A tryptophan on a helix, with leucines and an isoleucine nearby, is the most distinctive residue of this site on an HTH gntR-type domain-containing protein from Microbacteriaceae. The binder is a nanobody, and residues are numbered sequentially along each chain. Every structure, gain and loss described here is a computational estimate, not a measurement.

Target: MPVPITEAVSPRRLIRDEVFERLLDAIVGGDLTPGEQLYDAEIEKWAGVSRTPVREALNQLAAMGLVEILPQKRTRVTPINPARLRGLIETTGTLLSGVARDATPFLTDADKQKLRDFQERISGGTDRLDRDRALTESFINVFVRRLDNKTIARLANRHLPEVRRALIVAPTSEAFEKAQPFVGPIVDAAMAGDGKAVAQGVAGYWNEGLITVVEEFEALERNS

Starting binder: QVKLEESGGGLVQAGRSLRLSCAASEHLSENFAVGWFRQAPGKERESVAVIKLFFGSTSYADSVKGRFTISRDNAKKTLYLQMNSLKPEDTAVYYCAARRSGYREYDSWGQGTQVTVSS

Predicted complex (target, then binder):
Amino acid sequence: MPVPITEAVSPRRLIRDEVFERLLDAIVGGDLTPGEQLYDAEIEKWAGVSRTPVREALNQLAAMGLVEILPQKRTRVTPINPARLRGLIETTGTLLSGVARDATPFLTDADKQKLRDFQERISGGTDRLDRDRALTESFINVFVRRLDNKTIARLANRHLPEVRRALIVAPTSEAFEKAQPFVGPIVDAAMAGDGKAVAQGVAGYWNEGLITVVEEFEALERNS
Amino acid sequence: QVKLEESGGGLVQAGRSLRLSCAASEHLSENFAVGWFRQAPGKERESVAVIKLFFGSTSYADSVKGRFTISRDNAKKTLYLQMNSLKPEDTAVYYCAARRSGYREYDSWGQGTQVTVSS
């Protein structure tokens, strides 16, 4: 799911990257749940690797806010903090609104087809993992790749996984349902080359739709 | 909520083996841990063996280490408890239970299957 970066890669870097990607996918997809303790020896056995690439992958995940390294080398999947999640959704919404605005004049026919496919794919009843995959691959990445700004790609790869995790592990899919009405207007605006309308729609998708996931986690805190 | 059903219990002579099965009503996702528990007459229910599905790691009560093995069959939605070198002290009702791996409480339980080990 991250945008590929082509560099010369050492064998240790390849092993660390594989461990990192497998853990990232598990955390974002909810196979490793918020707050779950992570043990180096367990990961070493599971991945068939030594401690060093495991620690490197865990440090990389910690830099993304998906893992916490606690006193005495204890490590856990980051619990969801509603206040932090709100800030992340607002920040990524602002970022992606601008990205989508600026990319819109450069959309190719293939890009536009991907946006229509996304719209059609999510119009039926779709589970959360399918919606997340479609949103990432056929919507966010369309704009991010078209704009071709490597700094933006790095920011998106760094911060979106934590938002995506929250949407996938939330008690309900209500945030996706609340965001759904913005999709048609965004796609129509993109077809018309109207970057300002695209940006407005993306801001709504995030700040009026996806943001409602925060309320679900606030409710969990009150009831715990 | 996943429904669980145990089978494979029965009467067996000490020193012999049994294999218990736990059938899940649906494929258990990787974020589950599945445990076998037992309750002897007049005693509290105790944990016997647990497997965390994502990592495949297992843990065992001291009283059964080296004799019991928990495993799963991904293709059939089935968890197993292989019980070797059975002792009369292993006589109990055995339960299969599931929880999400980040949670402490088991929220899905089977009905139990009786294991009786005769001397």

At the start, binder F54 and F55 in CDR2 lie against target L32 and W46, while binder K52 forms a salt bridge with target E42. CDR1 and CDR3 meet the target loop that includes G30, D31 and T33.

Problem 1. True or false: N31R in CDR1 with S57K in CDR2 boosts predicted affinity.

Solution. False; predicted affinity goes down, and the starting design stays. Binder N31 hydrogen bonds to the backbone of target G30, and binder S57 to target E42. Longer side chains may not reproduce these short links, but the variant cannot be placed reliably, so the cause is uncertain.

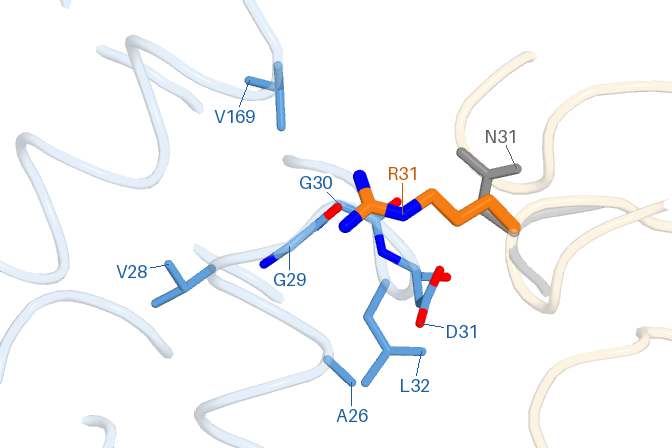
N31R near target G30 and D31, overlaid on the earlier pose, with the old side chain gray, the new one orange and target residues blue. Dashes in these pictures mark polar contacts in a single prediction; the discussion ignores those that don't recur across predictions.

Problem 2. What verdict would you give F55Y in CDR2 with S101G in CDR3?

Solution. Very unfavourable; predicted binding falls sharply, and both changes are dropped. Binder F55 nestles among target L32, L38, E42, I43 and W46, and binder S101 hydrogen bonds to target E36. The variant's position is uncertain, but tyrosine may bring a hydroxyl into largely greasy surroundings, while glycine removes one that has a partner.

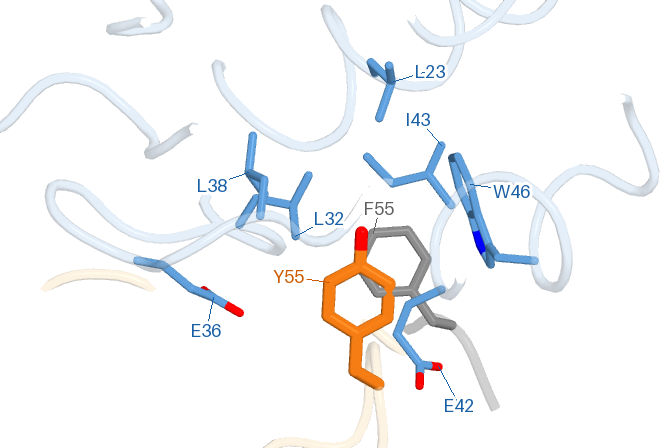
F55Y with target L32, L38, I43 and W46.

Problem 3. Do F54L and F55R, both in CDR2, make the modelled association less stable?

Solution. Yes, it is predicted to be far less stable, so neither is kept. Binder F54 rests on target A26, D31, L32 and W46, sharing that patch with its neighbour F55. No dependable arrangement emerges without the rings. Leucine offers less surface, and arginine's charge is probably costly to bury here.

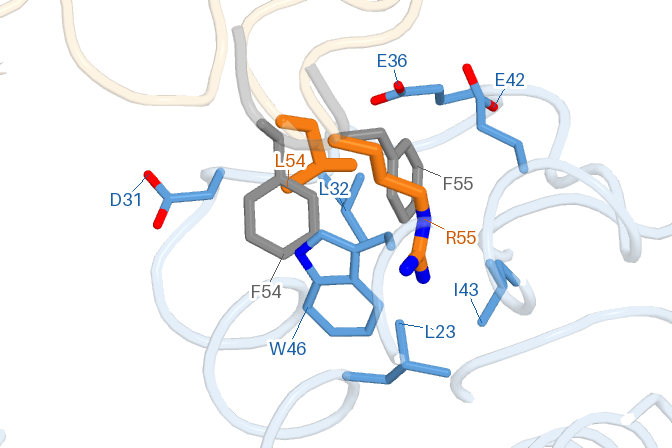
F54L and F55R near target L32, I43 and W46, overlaid on the earlier pose.

Problem 4. Is F55Y in CDR2 with S101F in CDR3 a help, a hindrance, or neither?

Solution. A large hindrance to predicted binding, and the starting design stands. Phenylalanine cannot make binder S101's hydrogen bond to target E36, and the variant has no clear placement. F55Y is shared with trial 2, which casts suspicion on its hydroxyl, although both trials also remove the serine.

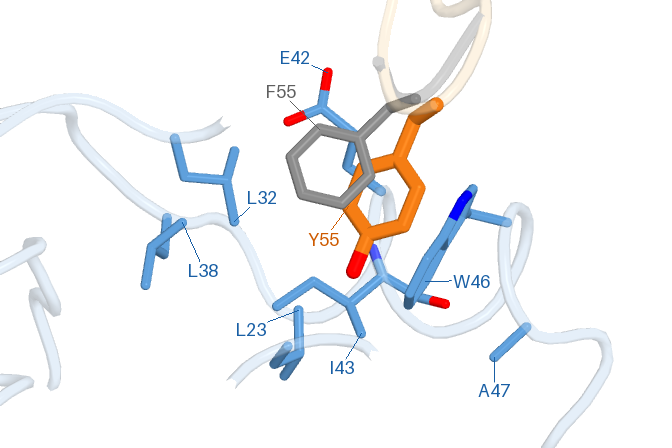
F55Y near target L38, I43 and W46, overlaid on the earlier pose.

Problem 5. Is N31Y in CDR1 with G102Y in CDR3 predicted to improve on the best design so far?

Solution. No, it is a long step backward and is discarded. Binder N31 touches target G30, D31 and T33, and the backbone of binder G102 hydrogen bonds to that same threonine. Large rings may crowd this close approach to the loop, though there is no trustworthy structure to confirm it.

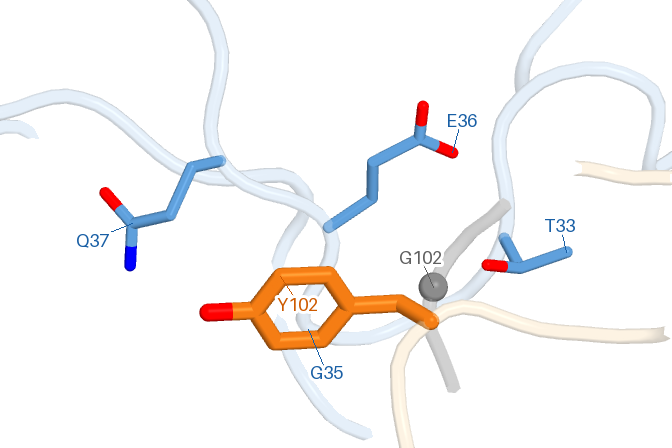
G102Y near target T33 and E36, overlaid on the earlier pose.

Problem 6. Would you rate S101T with G102A, both in CDR3, as positive, negative or null for affinity?

Solution. Positive, by prediction, and both are carried forward. The binder shifts on the target. Its T101 lies against target D31, and its A102 makes a backbone-to-backbone hydrogen bond with target G30, replacing these positions' bonds to target E36 and T33. Binder Y103 gains a hydrogen bond to target D127, and binder K52 trades its salt bridge with target E42 for a hydrogen bond to T33.

In CDR1, E30 loses contact with target D31, and N31 loses its bond to target G30. The small added methyl groups may favour this new seating, but their effects cannot be separated.

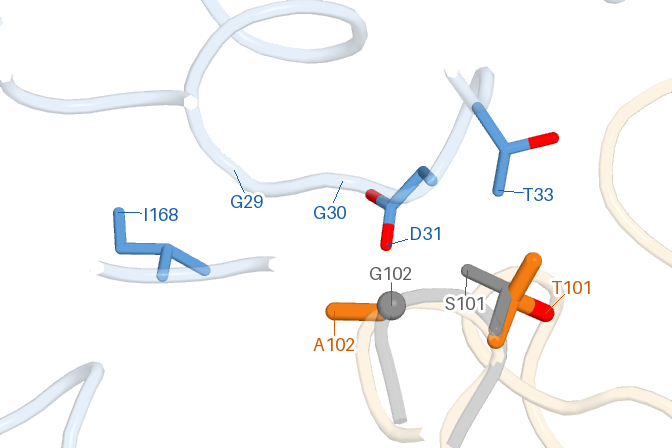
S101T and G102A near target G30, D31 and T33, with the old binder overlaid on the new pose.

Problem 7. True or false: N31R in CDR1 with D107S in CDR3 raises predicted affinity.

Solution. True; predicted affinity goes up, and both join the best design so far. Binder N31 only grazes target D31 in the shifted pose, whereas arginine reaches far enough to rest against it. Binder position 107 has no lasting target contact before or after. Both changes make the binder more positive, which plausibly suits this acidic site. N31R also appears in the losing trial 1, so its background or companion change matters.

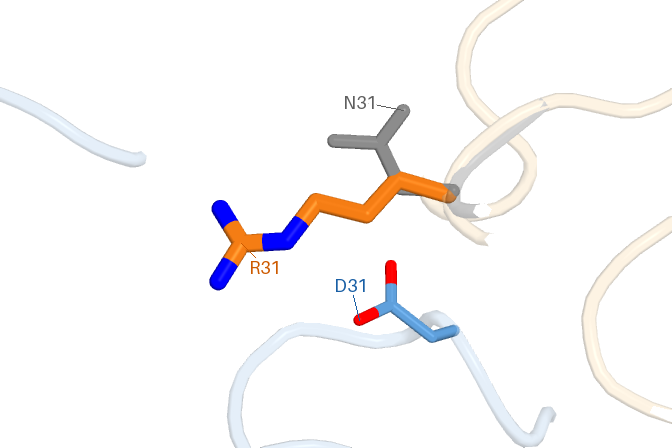
Binder N31R beside target D31.

Problem 8. What is your verdict on K52H in CDR2 with R104I in CDR3?

Solution. Strongly unfavourable; computed binding drops steeply, and the pair is set aside. Binder K52 hydrogen bonds to target T33 and forms a salt bridge with E36, while binder R104 lies on target P171 and L220. The new contacts cannot be read with confidence, but shorter, largely uncharged replacements probably sacrifice both reach and attraction.

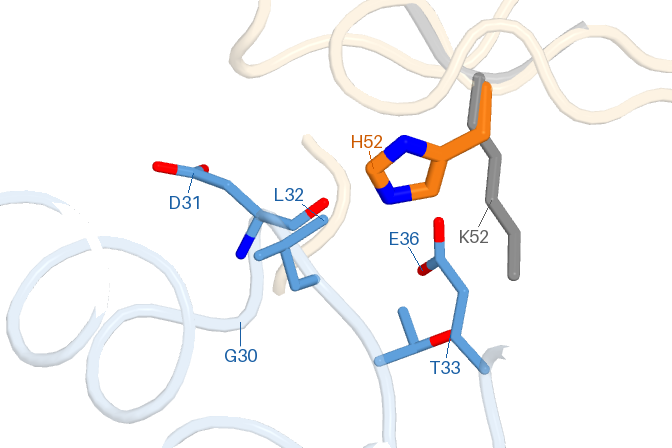
K52H near target T33 and E36, overlaid on the earlier pose.

Problem 9. Do R31S in CDR1 and R104P in CDR3 make the modelled association less stable?

Solution. Yes, predicted stability falls, so both arginines stay. Binder S31 hydrogen bonds to target D31, and binder R100 gains contact with target L129, but proline gives up R104's contacts with target P171 and L220. The new interactions apparently do not repay the lost packing and charge; proline may also constrain the loop.

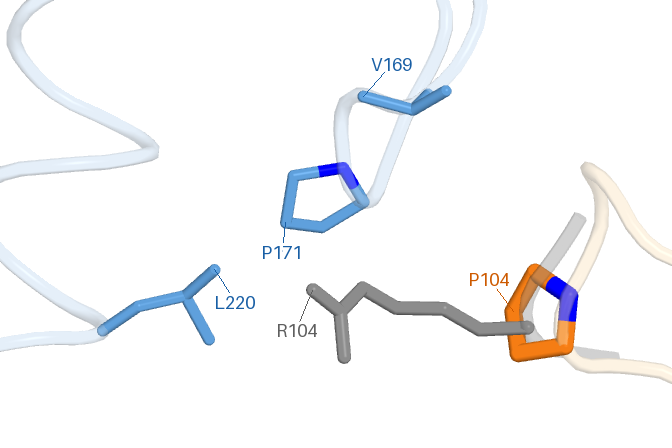
R104P with target V169, P171 and L220.

Problem 10. Is S57R in CDR2 with R100K in CDR3 a help, a hindrance, or neither?

Solution. A help to predicted binding, and both are kept. Where binder S57 merely brushes target E36, R57 forms salt bridges with target E36 and E42 and hydrogen bonds to the backbone of Q37. Binder R100 hardly meets target D31 and L129, whereas K100 pairs with target D127 and lies against L129.

Elsewhere, binder R31 gains a salt bridge with target D25 and binder F55 gains contact with target E42, while binder K52 loses its bond to target T33. Better pairing of opposite charges is the likely benefit, though neither change is tested alone.

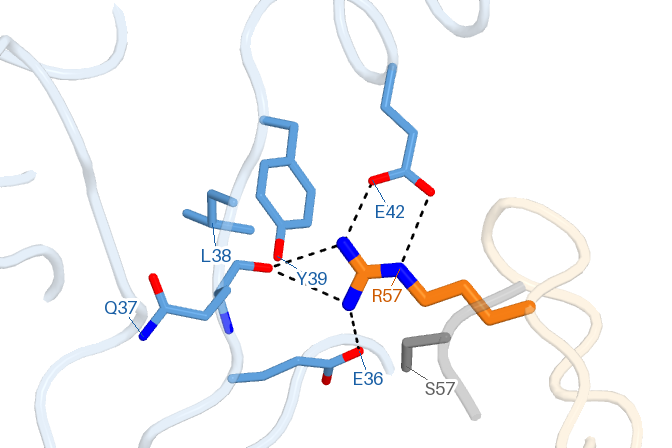
S57R with target E36, Q37 and E42.

Problem 11. Is A102L with R104W, both in CDR3, predicted to improve on the best design so far?

Solution. No, it is a major step backward, and neither is retained. Binder A102 sits backbone to backbone with target G30, and binder R104 touches target P171. The variant finds no convincing fit. Leucine may be too large for so close an approach, while tryptophan replaces a flexible, charged side chain with a rigid ring system.

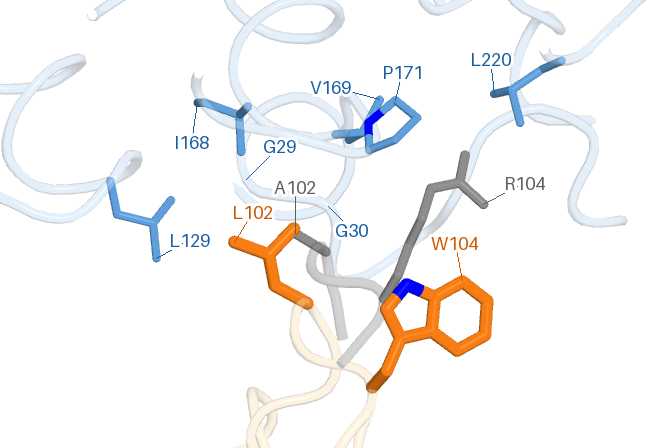
A102L and R104W with target G30, P171 and L220.

Problem 12. How would you rate K52M in CDR2 with Y103M in CDR3 for affinity: positive, negative or null?

Solution. Strongly negative, by prediction, so both are rejected. Binder K52 now only skims target T33 and E36. Binder Y103, however, lies along target D127, R128 and L129, hydrogen bonding to the aspartate and to the backbone of the others. Losing its ring and hydroxyl seems the likelier cause, but a positive charge also goes and the variant's placement is unresolved.

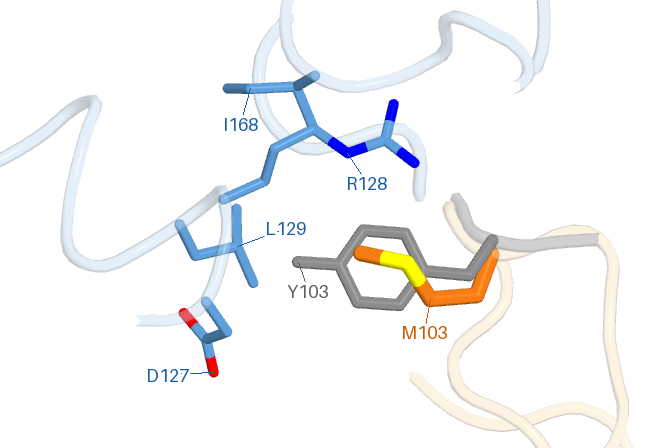
Y103M with target D127, R128 and L129.

Problem 13. True or false: F54Y with R57F, both in CDR2, boosts predicted affinity.

Solution. False; predicted affinity goes far down, and the best design so far is unchanged. Binder Y54 hydrogen bonds to target R22 and D25 but leaves L32 and W46. Binder F57 touches target L32 and E42, without arginine's salt bridges. Binder E30 gains a salt bridge with target R22, yet CDR3 loses packing against target G30 and L129. The new polar contacts seem a poor exchange for the old ring fit and charge pairing.

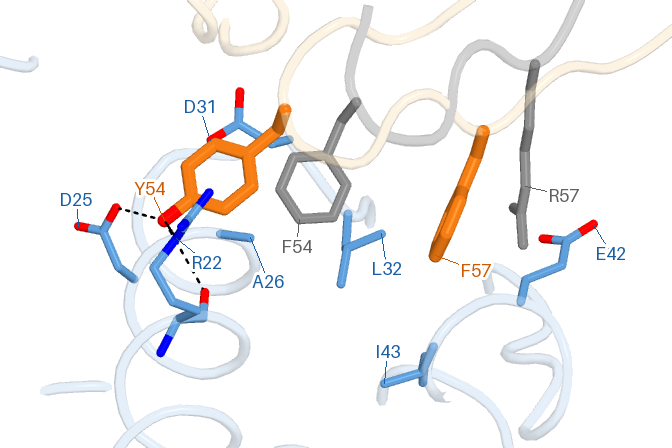
F54Y and R57F with target R22, D25, L32 and E42.

Problem 14. What verdict would you give R31D in CDR1 with F55Y in CDR2?

Solution. Very unfavourable; predicted binding falls a long way, and both are dropped. Binder R31 forms salt bridges with target D25 and D31, whereas the new aspartate scarcely touches target D31 and is probably repelled. Binder Y55 keeps target L32 and W46 but loses E42 and I43. Added contacts from binder K52 to target T33 and binder R57 to target Y39 evidently do not compensate.

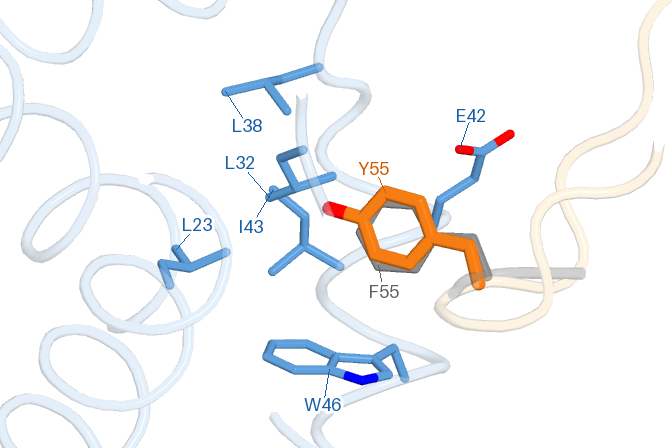
F55Y with target L32, E42, I43 and W46.

The best design overall comes from trial 10 and carries N31R, S57R, R100K, S101T, G102A and D107S. It is predicted to bind far better than the start, with a confidently modelled interface.

Final binder: QVKLEESGGGLVQAGRSLRLSCAASEHLSERFAVGWFRQAPGKERESVAVIKLFFGRTSYADSVKGRFTISRDNAKKTLYLQMNSLKPEDTAVYYCAARKTAYREYSSWGQGTQVTVSS

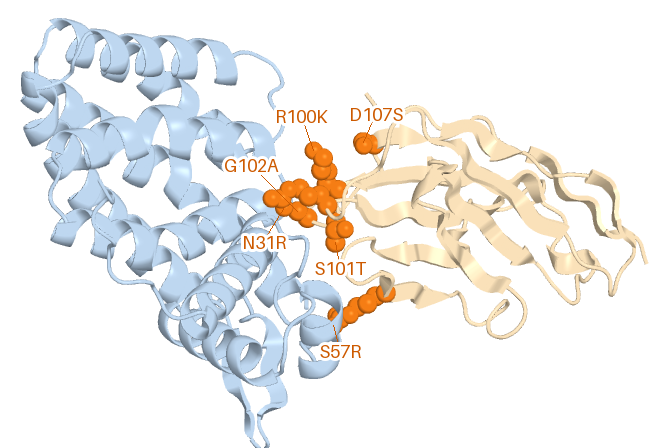
The final complex, with the target pale blue, the binder pale orange and side chains that differ from the start as orange spheres.

The predictions favour a hydrophobic core flanked by positive charge, although paired changes make each preference an inference. Phenylalanines at binder positions 54 and 55 cover target L32 and W46. Long basic side chains meet the surrounding acids: binder R31 at target D25 and D31, binder R57 at target E36 and E42, and binder K100 at target D127. In CDR3, the models favour compact T101 and A102 against target D31 and G30, tyrosine at 103 along target D127 to L129, and arginine at 104 beside target P171.

They argue against hydroxyls or charge at binder positions 54 and 55, bulk at 102, an acid at 31, and giving up K52, R57, Y103 or R104.